User: What surface does this antibody Fv cover on its target, a DUF86 domain-containing protein?

Target sequence: MNEKEADAIAQIAMYCEKIKRAQEKFFPTKDLFNEEALYRDGCAFYVQQIGEHVNDLSEGFIAAHAEIPWHQIRGFRNVIAHAYGNVDAEILWETITEDIPRLAEFCIHLQDERL

Starting Fv: VH: EVQLVQSGAEVKKPGASVKVSCKASGYTFTRYDMYWVRQAPGQGLEWIGEIRPSSGYTNFNEKFKSRATLTVDTSTSTAYLELSSLRSEDTAVYYCARSWLLDYWGQGTLVTVSS VL: DIQMTQSPSSLSASVGDRVTITCKASQNYNDNVAWFQQKPGKAPKGLIYSASYLQSGVPSRFSGSGSGTDFTLTISSLQPEDFATYYCQQNYLYILTFGQGTKVEIK

Advisor: It covers a mostly helical patch, from E59 through the A66–P69 loop to V79, plus a stretch from I91 to R102. Target residues have no prefix, while H: and L: mark the antibody's heavy and light chains, each numbered sequentially. All structures and effects here come from calculation, not experiment. Each mutant is compared with the parent sequence, the best design so far.

User: In CDR-L3, L:L93 touches F76 and V79, while L:Y94 contacts Q72, I91 and E94 and hydrogen-bonds to T95 and D99. What do L:L93P and L:Y94Q do together?

Advisor: They give a large predicted loss, with no reliable binding pose. Proline may distort the loop and glutamine gives up an aromatic ring, but their effects cannot be separated.

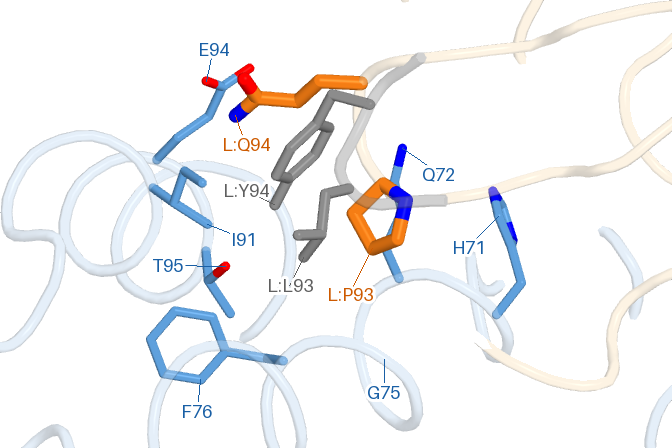
L:L93P and L:Y94Q overlaid on the parent pose near Q72, F76 and I91, with old side chains gray, new ones orange and target residues blue. In every panel, a dashed line is a polar contact in that particular model; only those that persist from model to model count as bonds in the text.

User: H:R52 in CDR-H2 forms a salt bridge with D99, hydrogen-bonds to the E98 backbone and lies against the like-charged R102. What about H:R52V?

Advisor: Predicted affinity decreases sharply, and the pose is uncertain. Valine probably lacks the reach and charge that this acidic spot calls for.

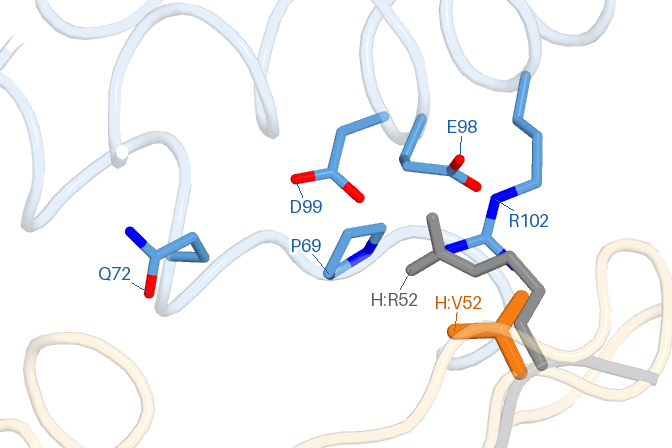
H:R52V near E98, D99 and R102.

User: And H:R52Q with H:R31M, where the old CDR-H1 arginine only grazes E67 and R102?

Advisor: This mutant scores far below the parent sequence and has no dependable pose. Neutral glutamine cannot replace the salt bridge, a plausible cause, though H:R31M may contribute.

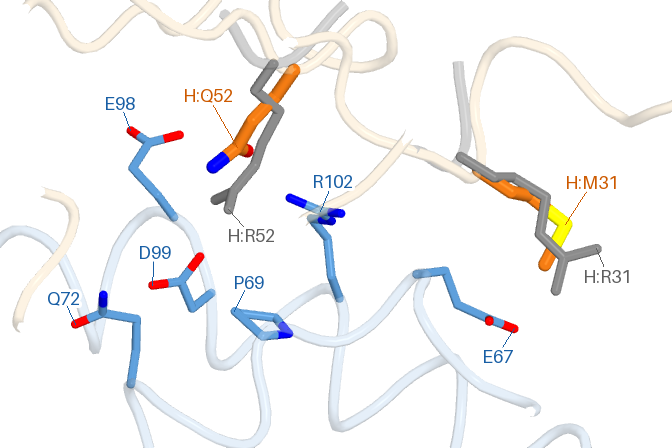
H:R52Q and H:R31M near E67, E98, D99 and R102.

User: L:Y53 in CDR-L2 rests against E59. What if L:Y53R accompanies a charge reversal beside D99, H:R52E?

Advisor: The pair is strongly disfavored by the calculation, leaving the pose unresolved. Glutamate would face E98 and D99, so repulsion is likely; the role of L:Y53R is unknown.

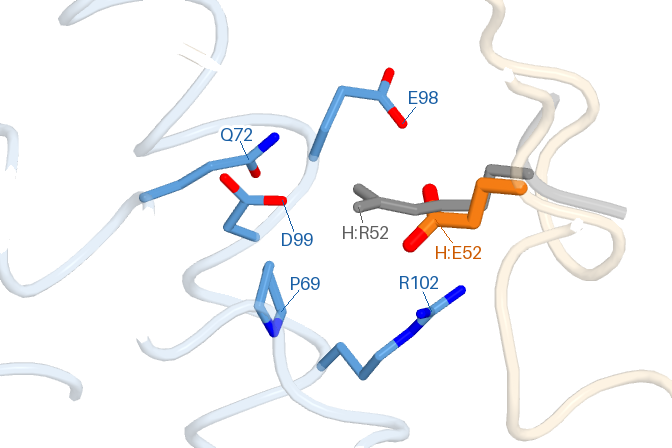
H:R52E overlaid on the parent pose near E98, D99 and R102.

User: H:S54 hydrogen-bonds to R102, H:L101 touches A63 and A66, and L:N30 hydrogen-bonds to N78. How do H:S54F, H:L101F and L:N30L fare?

Advisor: They are computed to be unfavorable, without a trustworthy pose. Losing two hydrogen-bonding side chains or crowding the alanines could each be responsible.

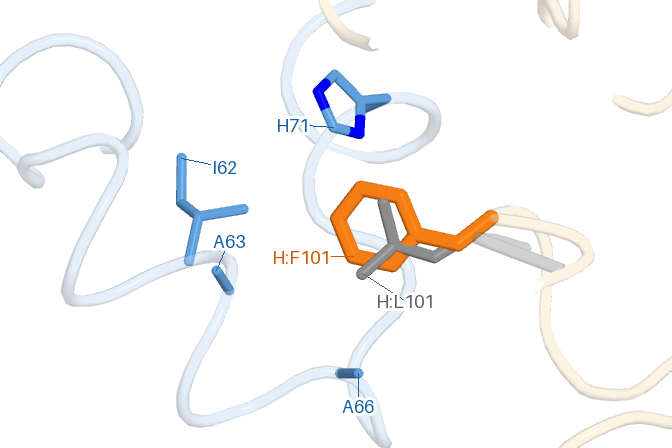
H:L101F near I62, A63, A66 and H71.

User: What about H:R31N alone, at the fringe by E67 and R102?

Advisor: It scores level with the parent sequence, which is retained. Asparagine also only brushes those residues, and a backbone hydrogen bond appears between L:Y94 and Q72. The arginine seems dispensable here.

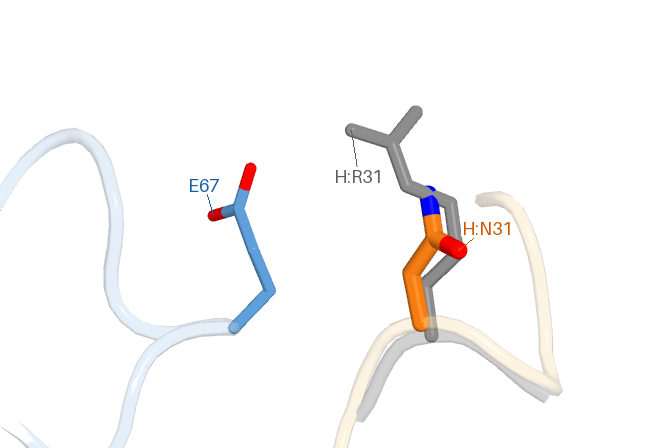
H:R31N near E67.

User: H:Y32 lies against A66 and E67, H:L101 meets A63 and A66, and L:N91 has no consistent contact. What comes of H:Y32F, H:L101W and L:N91Y?

Advisor: A large predicted loss, with no credible pose. Tryptophan may be too bulky beside the alanines, but none of the three is tested alone.

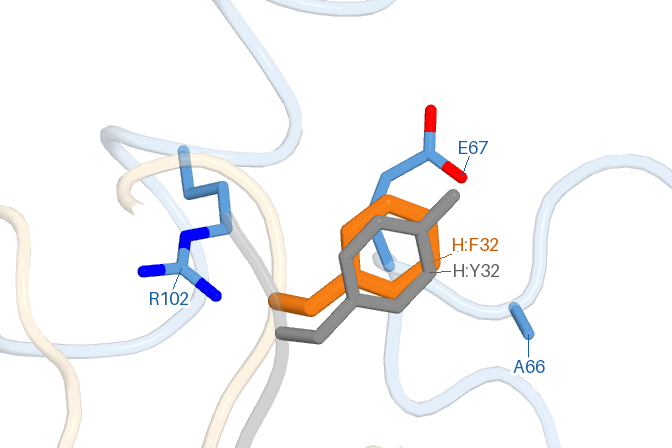
H:Y32F near A66, E67 and R102.

User: H:S99 in CDR-H3 sits against A66. What does H:S99Y do?

Advisor: It is computed to be highly unfavorable, and the placement of the antibody is doubtful. There is probably too little room for a ring against the target's loop.

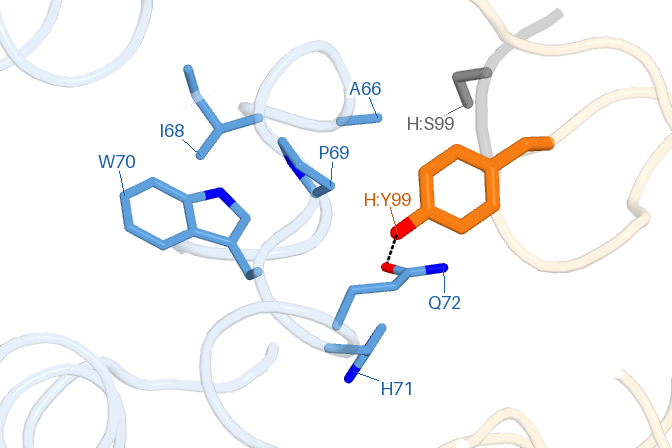
H:S99Y near A66, I68, P69 and H71.

User: And H:S99K with H:Y32F, both replacing residues that touch A66?

Advisor: Predicted affinity decreases steeply, again with no settled pose. Lysine, like tyrosine, is much larger than serine, which fits a cramped site, although the missing H:Y32 hydroxyl could also matter.

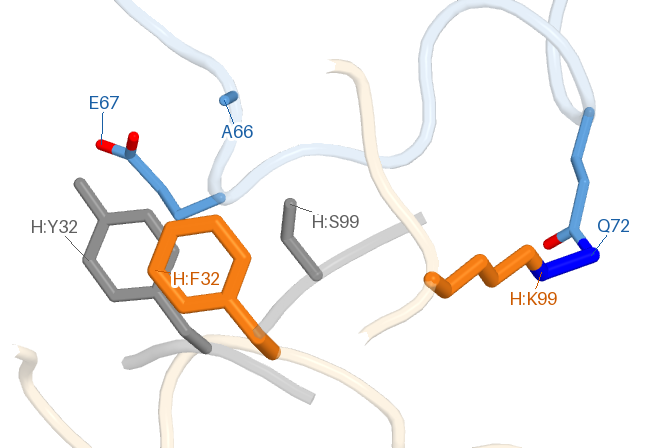
H:Y32F and H:S99K near A66, E67 and Q72.

User: L:N91 in CDR-L3 makes no lasting contact with the target. What about L:N91F alone?

Advisor: It is favored by the calculation and becomes the parent sequence. The new ring meets H71, probably filling space that asparagine leaves open. The earlier mutant containing the similar L:N91Y may therefore have suffered from its other mutations or from the extra hydroxyl.

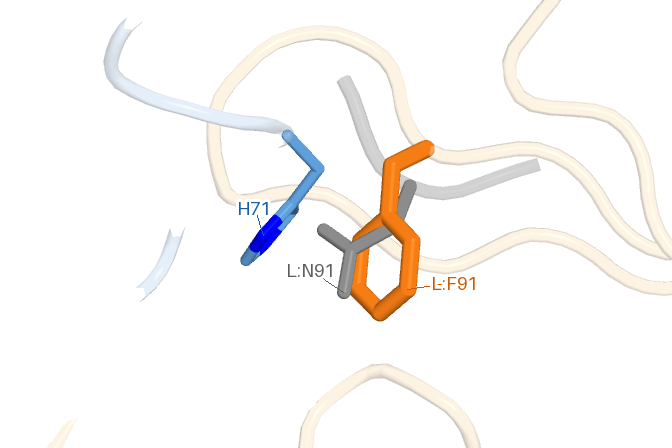
L:N91F near H71.

User: L:L93 now touches F76, V79 and I91. What happens with L:L93I?

Advisor: The prediction is essentially unchanged, so leucine stays. Isoleucine keeps V79 and I91 but loses F76, suggesting that this hydrophobic patch tolerates either shape.

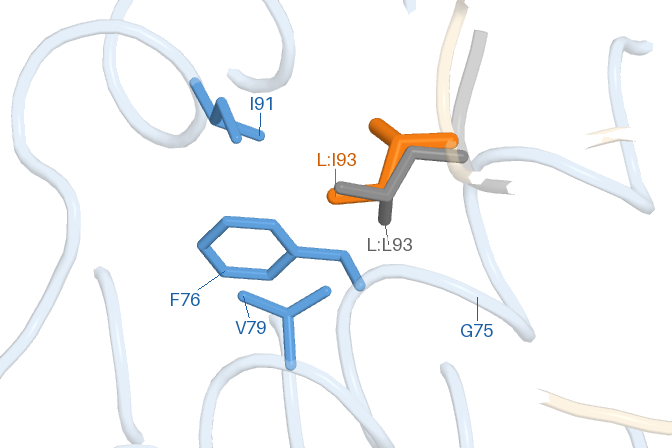
L:L93I near G75, F76, V79 and I91.

User: H:Y35 in CDR-H1 has no persistent target contact. Does H:Y35F matter?

Advisor: It is computed to be neutral and is not kept. Phenylalanine makes no regular contact either, so the hydroxyl appears to add little.

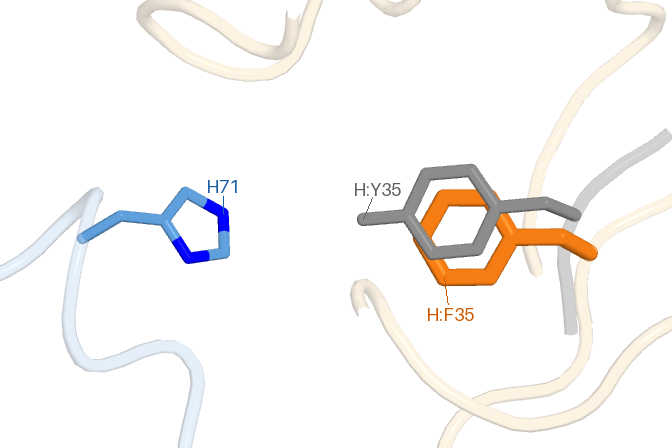
H:Y35F near H71.

User: L:N32 in CDR-L1 touches H71, and L:Q55 in CDR-L2 has no stable contact. What about L:N32D with L:Q55Y?

Advisor: Predicted affinity increases, and both enter the parent sequence. L:D32 keeps H71 and forms a salt bridge with R74, which also gains a hydrogen bond from L:S50. L:Y55 still does not engage the target. The charge pair is the likelier explanation, though it is not isolated.

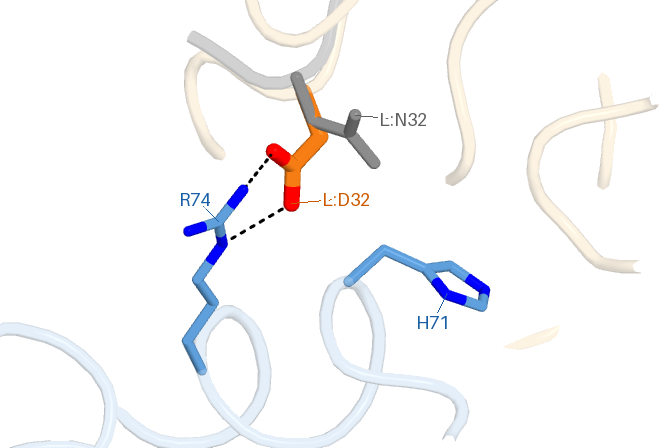
L:N32D near H71 and R74.

User: H:Y57 in CDR-H2 lies along E94 and E98 and hydrogen-bonds to E94. How does H:Y57R do?

Advisor: It brings a predicted gain and is carried forward. Arginine stays against E98 without the tyrosine's hydrogen bond, although later models of this sequence show a salt bridge to E94. Elsewhere, H:S54 and the H:T30 backbone hydrogen-bond to R102, while L:Y94 loses its bond to D99. Positive charge probably suits the two glutamates.

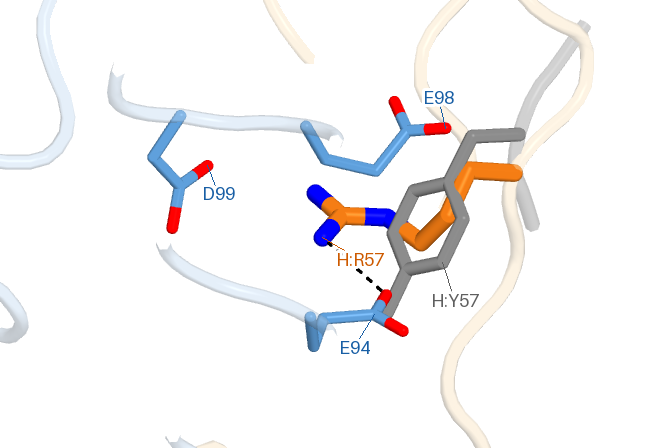
H:Y57R near E94, E98 and D99.

User: In this parent sequence, L:N30 only skims H71, G75 and N78. L:D32 pairs with R74 but is near the like-charged E59, and framework residue L:Y49 touches E59 and A63. What do L:N30Y, L:D32E and L:Y49V give?

Advisor: The mutant scores above the parent sequence and replaces it. L:Y30 lies against N78 and V79, while L:Y29 loses its contacts with G75 and N78. L:E32 keeps the R74 salt bridge, touches H71 and is no longer close to E59. L:V49 hardly reaches A63, but L:Y53 gains G60 and A63. Better helix coverage and less repulsion may both help, though no single mutation can be credited.

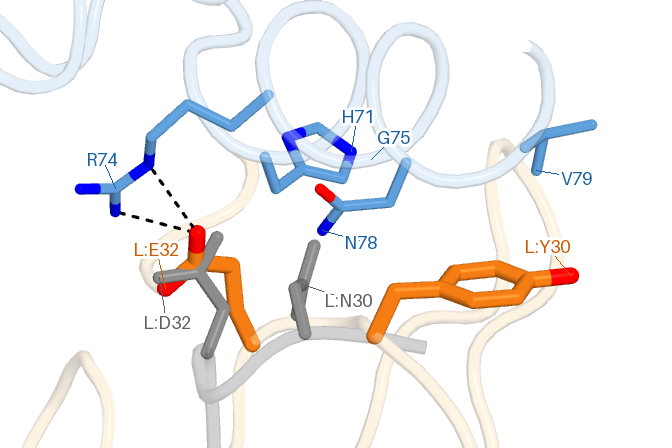
L:N30Y and L:D32E near H71, R74, N78 and V79.

User: H:R57 now contacts E94 and E98, with a salt bridge to E94. What about H:R57E?

Advisor: That is a large predicted loss, so arginine stays. Glutamate puts negative charge against E98. H:R52 also loses a salt bridge to E98, and the H:T30 and H:R31 backbones lose hydrogen bonds to R102, although L:Y30 picks up R74. Repulsion likely unsettles this side of the interface.

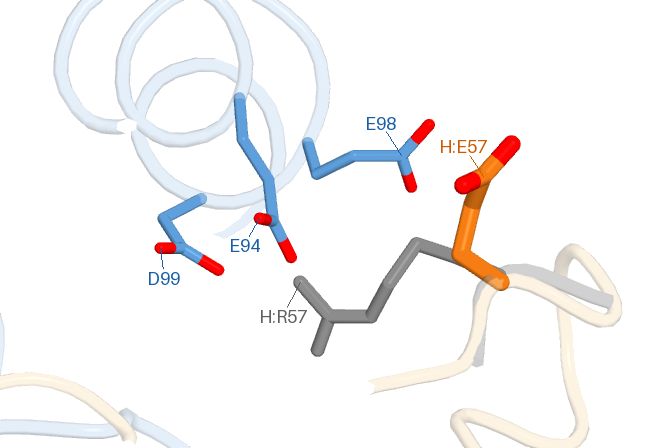
H:R57E near E94, E98 and D99.

User: With H:R57 paired to E94, L:F91 against H71 and L:Y94 now just grazing Q72, what do H:R57Q, L:F91V and L:Y94S do?

Advisor: They score far below the parent sequence. H:Q57 hydrogen-bonds to E94, L:V91 still touches H71, and L:S94 hydrogen-bonds to Q72. However, H:R52 loses its E98 salt bridge and H:W100 loses its side-chain packing with A66. The new hydrogen bonds apparently cannot make up for a lost charge and two lost rings, whose shares are unknown.

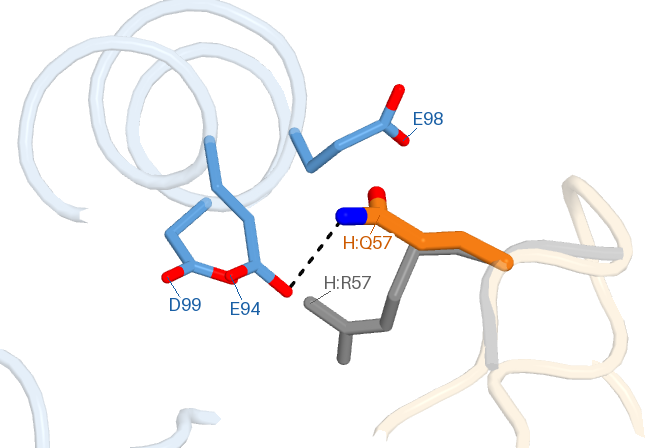
H:R57Q near E94, E98 and D99.

User: Which design is best overall?

Advisor: The one carrying H:Y57R, L:N30Y, L:N32E, L:Y49V, L:Q55Y and L:N91F. It scores far above the starting Fv and has a confidently predicted interface.

Final Fv: VH: EVQLVQSGAEVKKPGASVKVSCKASGYTFTRYDMYWVRQAPGQGLEWIGEIRPSSGRTNFNEKFKSRATLTVDTSTSTAYLELSSLRSEDTAVYYCARSWLLDYWGQGTLVTVSS VL: DIQMTQSPSSLSASVGDRVTITCKASQNYYDEVAWFQQKPGKAPKGLIVSASYLYSGVPSRFSGSGSGTDFTLTISSLQPEDFATYYCQQFYLYILTFGQGTKVEIK

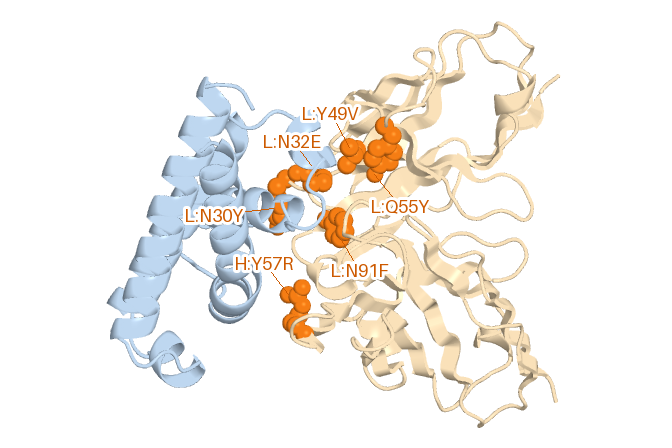
The final complex, with the target pale blue, the binder pale orange and side chains that differ from the start as orange spheres.

User: What does this target want from a binder?

Advisor: The predictions favor matching its charges: arginines at H:52 and H:57 for E94, E98 and D99, and probably an acid at L:32 for R74. In the models, H:D33 pairs with R102, and H:W100 spans I62, A66 and P69 to H71, though neither is varied.

They also favor phenylalanine at L:91 against H71, leucine or isoleucine at L:93 by V79 and I91, and a small residue at H:99 beside A66. Tyrosine at L:30 against N78 and V79 is supported only in combination.

The calculations argue against replacing H:R52, placing an acid at H:57 or adding bulk at H:99. Less certainly, they disfavor large rings at H:101, proline at L:93 and removing the ring at L:94. Whether any of these designs really binds is untested.